# A helical minibinder against SecB

The binder covers a mixed surface on the preprotein translocase subunit SecB from Aporhodopirellula rubra. It spans a helix near the N-terminus, the loop and strand that follow, and a later helix bearing aromatic and charged side chains.

Target sequence: MTHKLIELTSLVSPHASVLRIRMTSGQFNSPDHLPERNAVEFAVSAKYLPVEGDGRCACDVSVKVRTTDNSEESEESEETGLQILANYEVLFSIEGEHEQEAIEAFARLNGVFTAWPYMREFTQSCTCRMDLPPLTLPLVTAPAIANHLSKDEDVDIPAIE

Starting binder, 88 residues: SIDLKFLKDEGGKLALEAAEDGEDGAYFALIFQYAANIAQLIEQGHDPRIFLQDLEAIYEELKEYKGPDDPEVQKFLDALAEIIKEAQ

The two are predicted to dock like this:
């Protein structure tokens, strides 16, 4: 077994529906310019939120996008680039009885998947407002997200492509 | 018009069936349900263009799973393709 989080989630996901997603906060810093060569990095976290109401749960998803100077002379990278942060709350309804561990796995993994397209749109919109070239978040895969969330660590998710 | 209710209901059904196919099935159950969740958000009024890249990825993943060899999966893929076409 390579993806326990996916296994646990699969016990719940057929019985679940998304009720709502909303952005709870959004921030960006507009740099004066981007270096000619820069790298895009992502950080994601997903925190299970118990909520009132039978058969409901939520996830607080935080996504950070930043650019760093990838030039040969880069000694100071993180503070000179673009930074965009957003938080989303995703609310689910779940039918039936399930183990708490499975409910939490479901909420965390599906929270990220549900929020990711919205973060992609937000990032692109922000770069447009900054008068910078559009930055479009890449696709992420379920194994990549599951591996990251299973480690319970803050680890940048590498861009796909 | 696009049958979002079909995608929601059938996605859940196919997810349940896939979950019974062991570890590989657990992965595809997740993908079916994700497609159903997107359909539900679109039915709530969310812009389908937000999901275009994700829907295309889901389509390709499910095609590799059982696509042309499973009539129920192929029917689901056909409905998914209609959303993708509209979102373009």
């Amino acid at each position: 077994m390579t993806h326990k989080l996916i296994e646990l989630t699969s016990l719940v996901s057929p019985h679940a529906s998304v009720l709502r997603i909303r952005m709870t906060s959004g921030q960006f810093n507009s740099p004066d310019h981007l270096p000619e060569r820069n790298a895009v990095e992502f950080a994601v976290s997903a925190k299970y939120l118990p909520v009132e109401g039978d058969g409901r749960c939520a996830c607080d998803v935080s996504v950070k996008v930043r650019t760093t100077d990838n030039s040969e002379e880069s000694e100071e990278s993180e503070e000179t680039g673009l930074q965009i942060l957003a938080n989303y709350e995703v609310l689910f309804s779940i039918e039936g009885e399930h183990e708490q561990e499975a409910i939490e796995a479901f909420a965390r993994l599906n929270g990220v998947f549900t929020a990711w397209p919205y973060m992609r749109e937000f990032t692109q919109s922000c770069t447009c407002r900054m008068d910078l070239p559009p930055l479009t978040l890449p696709l992420v895969t379920a194994p990549a997200i599951a591996n990251h969330l299973s480690k319970d660590e803050d680890v940048d998710i590498p861009a796909i492509e | 018009s696009i049958d979002l209710k079909f995608l929601k209901d059938e996605g859940g059904k196919l997810a349940l069936e896939a979950a019974e196919d062991g570890e590989d099935g657990a992965y595809f159950a997740l993908i079916f349900q994700y497609a159903a969740n997107i359909a539900q958000l679109i039915e709530q009024g969310h812009d389908p263009r937000i999901f275009l890249q994700d829907l295309e990825a889901i389509y390709e993943e499910l095609k590799e799973y059982k696509g042309p060899d499973d009539p129920e999966v192929q029917k689901f893929l056909d409905a998914l393709a209609e959303i993708i076409k509209e979102a373009q």

None of these binders has been made or assayed, so every structure and outcome is a prediction. Each mutant is compared with the parent, the best design up to that point, and all changes are in the binder.

## The second helix and its flanking loops

What follows from Q33N in helix 2 together with E60R in helix 3? The mutant is expected to be a stronger binder and becomes the parent. The shorter Asn33 still rests on the target's Ser13 but lacks the glutamine's hydrogen bond to the Ala16 backbone. Arg60 grazes the target's Leu139, whereas the glutamate had no steady partner. These contacts leave the gain unexplained, and neither change can be credited alone.

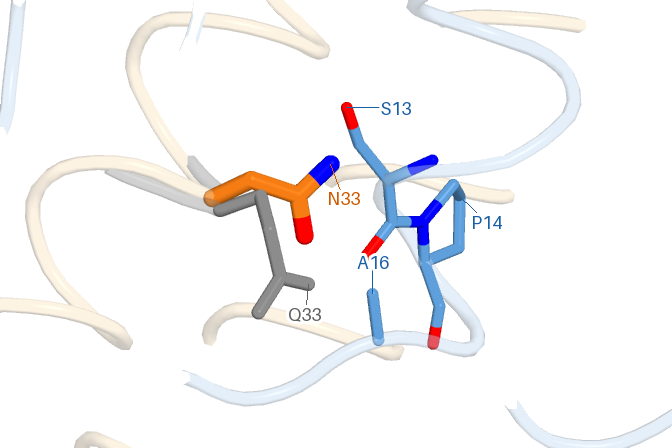
Q33N beside the target's Ser13, Pro14 and Ala16, with the old side chain gray, the new one orange and target residues blue. Only one of the repeated predictions is pictured each time, with dashes for its possible hydrogen bonds; the text counts only contacts that most of the models share.

How does A15P in helix 1 fare with N37K in helix 2? This pair is less likely to bind, by the model, and is dropped. Lys37 trades the asparagine's hydrogen bond to the target's Val18 backbone for bonds to the Ser13 and Ala16 backbones, while the binder's Gln44 loses its bond to the target's Leu19. Pro15 only skims the target's Pro14, where alanine sat snugly. A loosened hold on the strand or a proline-strained helix could be responsible.

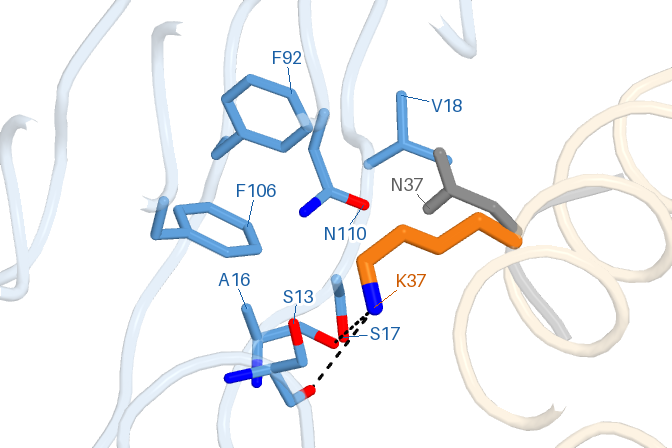
N37K near the target's Ser13, Ala16, Val18 and Phe106.

What if helix 2 takes N37T and L41A? A far weaker binder is expected, and the parent stays. No reliable bound arrangement emerges. Both original residues lie against the target's Val18, so shortening them together plausibly removes nonpolar cover along with Asn37's backbone hydrogen bond.

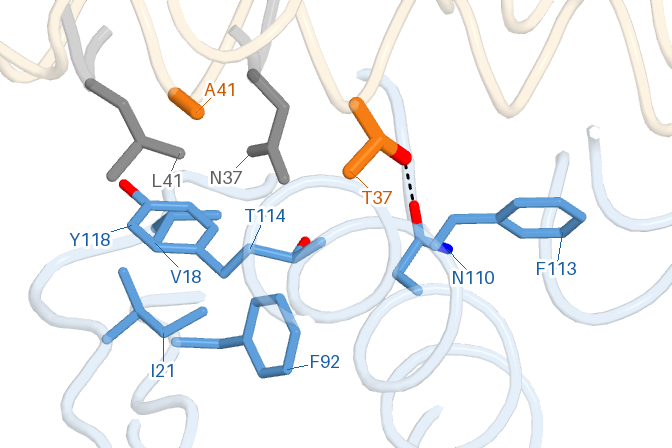
N37T and L41A with the target's Val18, Phe113 and Thr114.

And the loop changes E23M and H46F? By the model, this mutant is much less likely to bind, and it is discarded. Its placement on the target is uncertain. In the parent, the backbone of Glu23 bonds to the target's Thr2, and His46 both leans on and hydrogen-bonds to the target's Tyr118. Phenylalanine keeps a ring but cannot make that bond, a possible cause that the paired change leaves unproven.

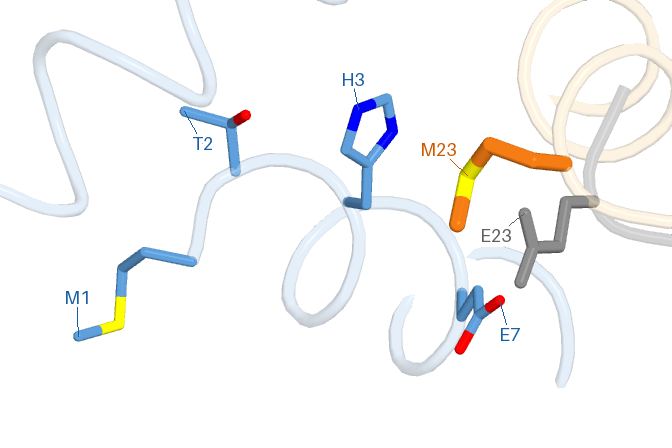
E23M near the target's Thr2 and Glu7.

## Around the target's Phe113, Pro117 and Arg120

What does I50W do in helix 3? It is expected to make a weaker binder and is not kept. Ile50 lies across the target's Pro117 and Tyr118, whereas tryptophan meets Tyr118 and Glu121. The binder's Gln53 also slips off the target's Arg120, suggesting that the large ring disturbs the seating of the helix.

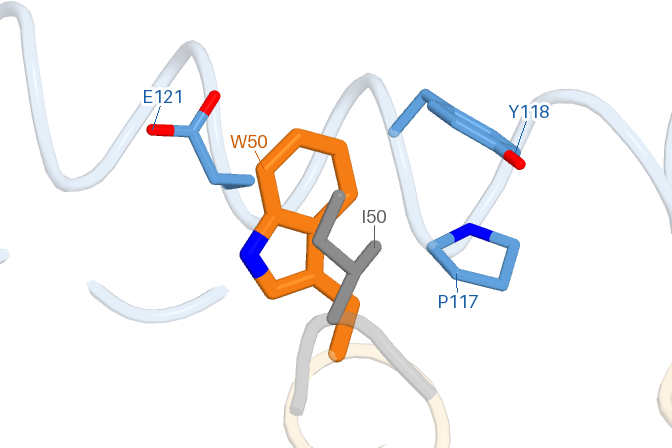
I50W with the target's Pro117, Tyr118 and Glu121.

How about I50Y, combined with E23F in the loop? The model again finds binding less likely, so the parent stands. Tyr50 makes the same shift toward the target's Glu121, and the binder's Asp54 comes away from the target's Pro117. Phe23 finds no lasting partner, forfeiting the bond to the target's Thr2. Aromatic bulk at 50 may be the shared problem, though Phe23 could contribute.

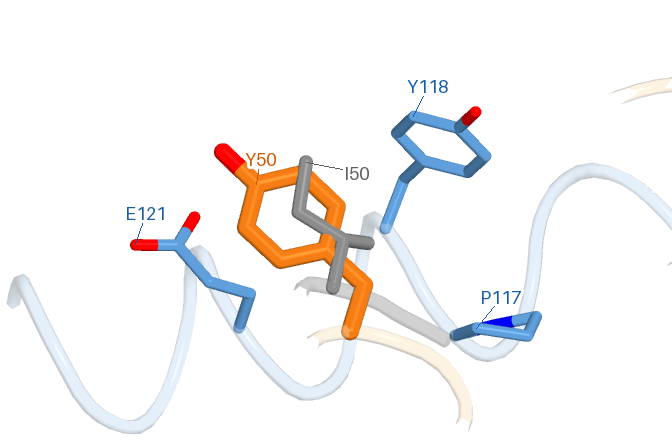
I50Y with the target's Pro117, Tyr118 and Glu121.

What happens with Y34A and L41Y in helix 2? The result is expected to be a much weaker binder and is set aside. The model cannot place it with confidence. Alanine has no way to replace Tyr34's packing and backbone hydrogen bond at the target's Phe113, and tyrosine puts a larger, polar-tipped group where Leu41 met the target's Val18. Either could be damaging.

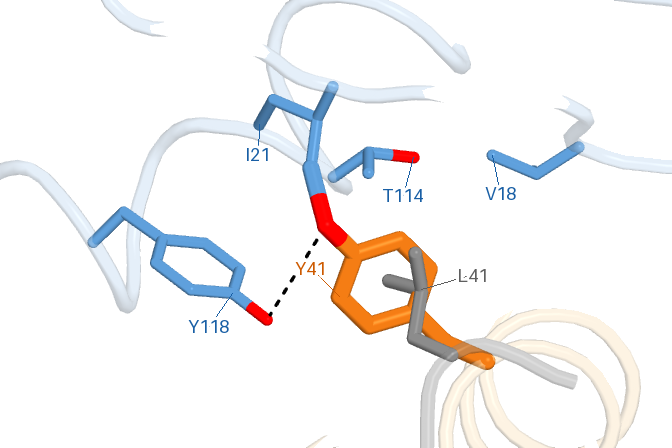
L41Y with the target's Val18, Ile21, Thr114 and Tyr118.

What comes of D54E in helix 3? This mutant is far more likely to bind, by the model, and takes over as parent. Glu54 keeps the aspartate's salt bridge to the target's Arg120 and its contact with Pro117, and now also reaches Leu139. The extra methylene probably lets the side chain pair its charge comfortably while covering more nonpolar surface.

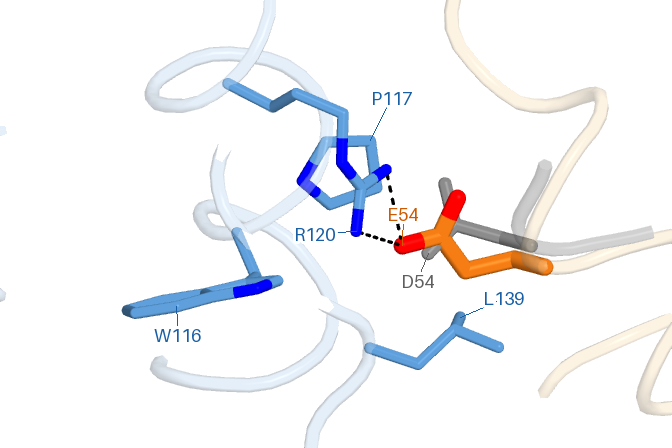
D54E among the target's Trp116, Pro117, Arg120 and Leu139.

Where do A19Q in helix 1 and I50L in helix 3 lead? They give what is expected to be a stronger binder, and both are carried forward. Gln19 brushes the target's Ser10, as alanine did, and Leu11 too. Leu50 exchanges the target's Pro117 for Glu121 while staying on Tyr118. The aromatic replacements did likewise, so that exchange alone cannot explain their poorer showing. Leucine's smaller size may suit the site, but the gain could also come from Gln19.

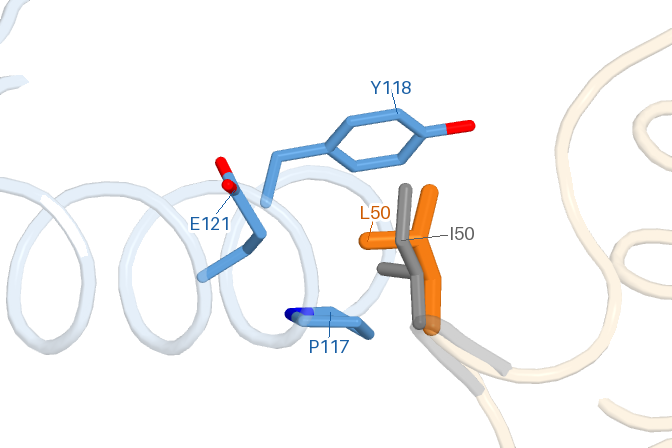
I50L with the target's Pro117, Tyr118 and Glu121.

## The target's N-terminal stretch and neighboring helix

What is the effect of A26Q with Y27M, early in helix 2? Predicted binding is about the same, and neither is adopted. Gln26 adds the target's Thr2 and Ser10 to alanine's contact with Glu7. Met27 keeps the tyrosine's contacts with the target's Ala142 and Pro143 and adds Ile6, while the binder's Asn33 leaves the target's Pro14. Touching more of this edge brings no evident advantage.

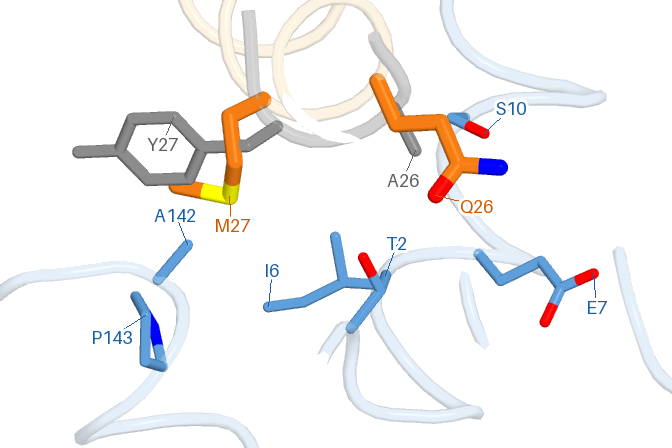
A26Q and Y27M near the target's Thr2, Ile6, Glu7, Ser10, Ala142 and Pro143.

How does Y34R fare in the middle of that helix? The mutant is about as likely to bind as the parent, by the model, and the parent is retained. Arginine still lies against the target's Phe113 but loses the backbone hydrogen bond, and the binder's Asn33 again leaves the target's Pro14. That hydrogen bond seems dispensable when a long side chain covers Phe113.

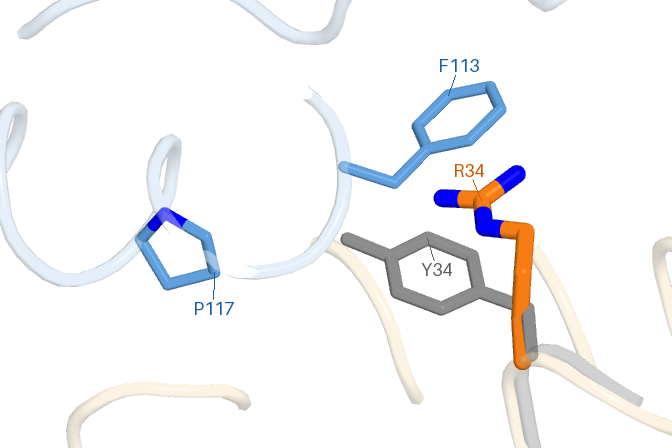
Y34R with the target's Phe113 and Pro117.

What about Q53R in helix 3? Little difference in binding is expected, so Gln53 stays. Arginine preserves the packing on the target's Arg120 and Leu139 but brings a positive charge close to Arg120. The binder's nearby Glu54 may soften the repulsion.

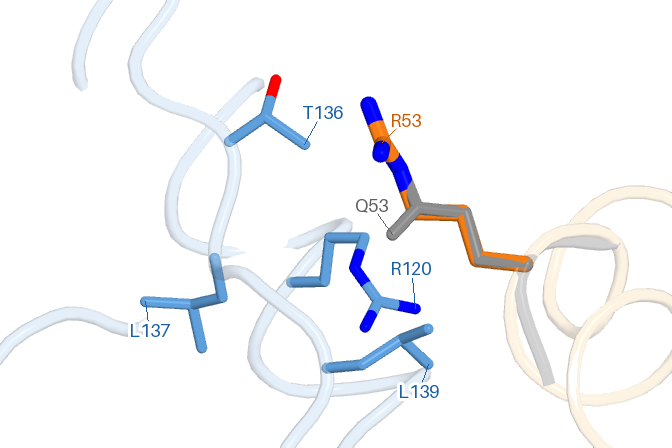
Q53R near the target's Arg120 and Leu139.

What do G12L in helix 1 and E23K in the loop produce? A stronger binder is expected, and it becomes the new parent. Leu12 settles on the target's Pro14, which glycine hardly reached. The binder's Gln19 also meets Pro14 and bonds to the target's Leu11 backbone, and its Asn33 bonds to the target's Ser13 backbone.

Lys23 gives up the bond to the target's Thr2, and a few other contacts lapse, including one between the binder's Ala26 and the target's Glu7. Better cover of the proline ring and removal of a negative charge near Glu7 are both plausible benefits, and this mutant cannot separate them.

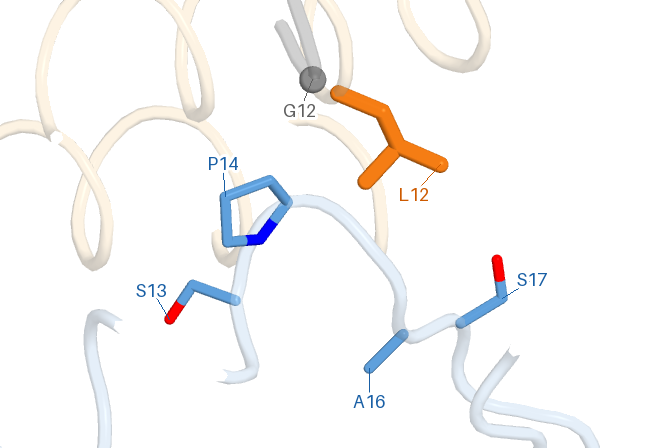
G12L beside the target's Ser13, Pro14, Ala16 and Ser17.

What does F51Y bring to helix 3? The model sees binding as essentially unchanged, and phenylalanine remains. The ring stays on the target's Pro117 and Tyr118, and the new hydroxyl bonds to the Thr114 backbone. The binder's Leu30 gains the target's Leu109, while its Gln53 loses the target's Arg120. The added bond may merely repay the cost of taking a hydroxyl out of water.

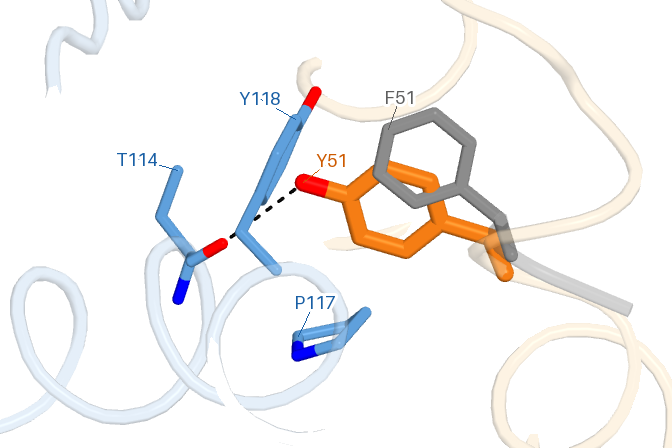
F51Y with the target's Thr114, Pro117 and Tyr118.

How does L41Y behave on its own? It is expected to be a far weaker binder and is rejected. Tyr41 keeps contact with the target's Val18 and bonds to Thr114. However, the binder's Gln19 loses the target's Leu11 and Pro14, and its Asn33 loses a bond to the target's Ala16. Despite small gains elsewhere, the bulky ring appears to shift the binder out of place. This change may also have been enough to undermine the earlier pairing with Y34A.

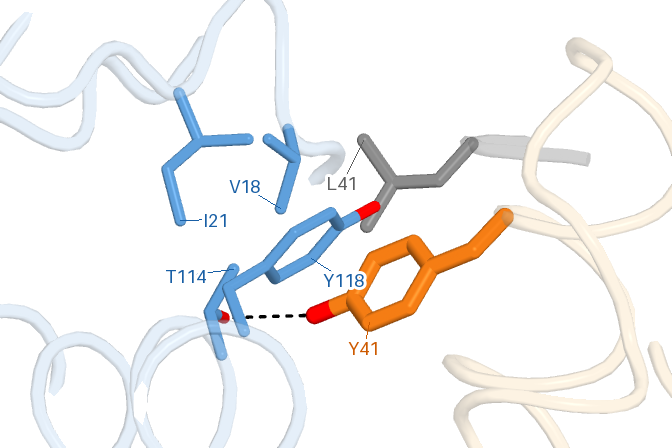
L41Y on its own, near the target's Val18, Thr114 and Tyr118.

What results from L30V in helix 2? The mutant is expected to bind about as well as the parent, which is kept. Valine holds the target's Thr9 and Ser10 but falls short of Ile6, while the binder's Ala26 regains the target's Glu7. This site seems to tolerate a smaller nonpolar residue.

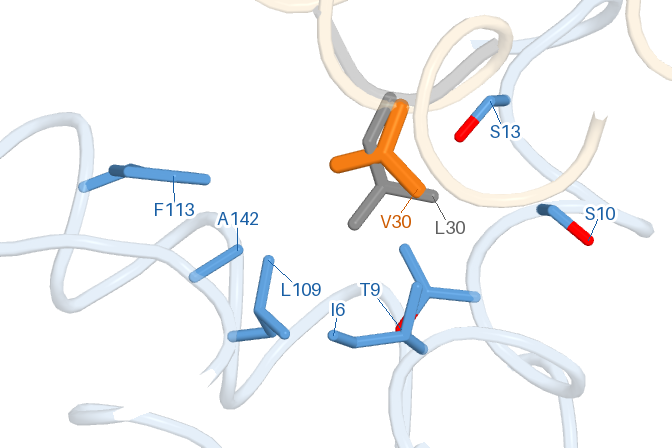
L30V near the target's Ile6, Thr9 and Ser10.

## The whole interface

The best design carries G12L, A19Q, E23K, Q33N, I50L, D54E and E60R. Its interface is modelled with confidence, and it is expected to be a far stronger binder than the starting design.

Final sequence: SIDLKFLKDEGLKLALEAQEDGKDGAYFALIFNYAANIAQLIEQGHDPRLFLQELEAIYRELKEYKGPDDPEVQKFLDALAEIIKEAQ

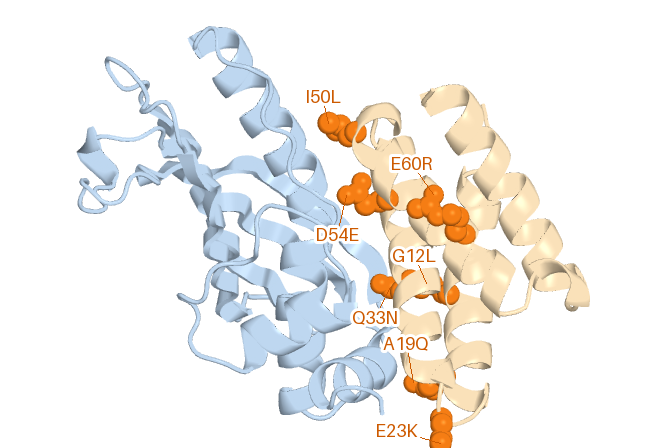
The final complex, with the target pale blue, the binder pale orange and side chains that differ from the start as orange spheres.

The predictions most clearly favor glutamate at binder position 54, pairing with the target's Arg120 while lying against Pro117 and Leu139. Around the target's Tyr118, they favor leucine at 50 and phenylalanine or tyrosine at 51, with the hydrogen-bonding His46 retained. The target's Val18 is best met by Leu41 and Asn37, and its Phe113 by a substantial side chain at 34.

Along the target's N-terminal stretch, the favored design covers Pro14 with Leu12 and reaches the backbone with the amides of Gln19 and Asn33, although each arrived alongside another change. Binder positions 26, 27, 30 and 53 show some latitude. The predictions argue against tyrosine at 41, large aromatics at 50, and shrinking 37 and 41 together, and they give reason for caution with the pairs A15P with N37K and E23M with H46F.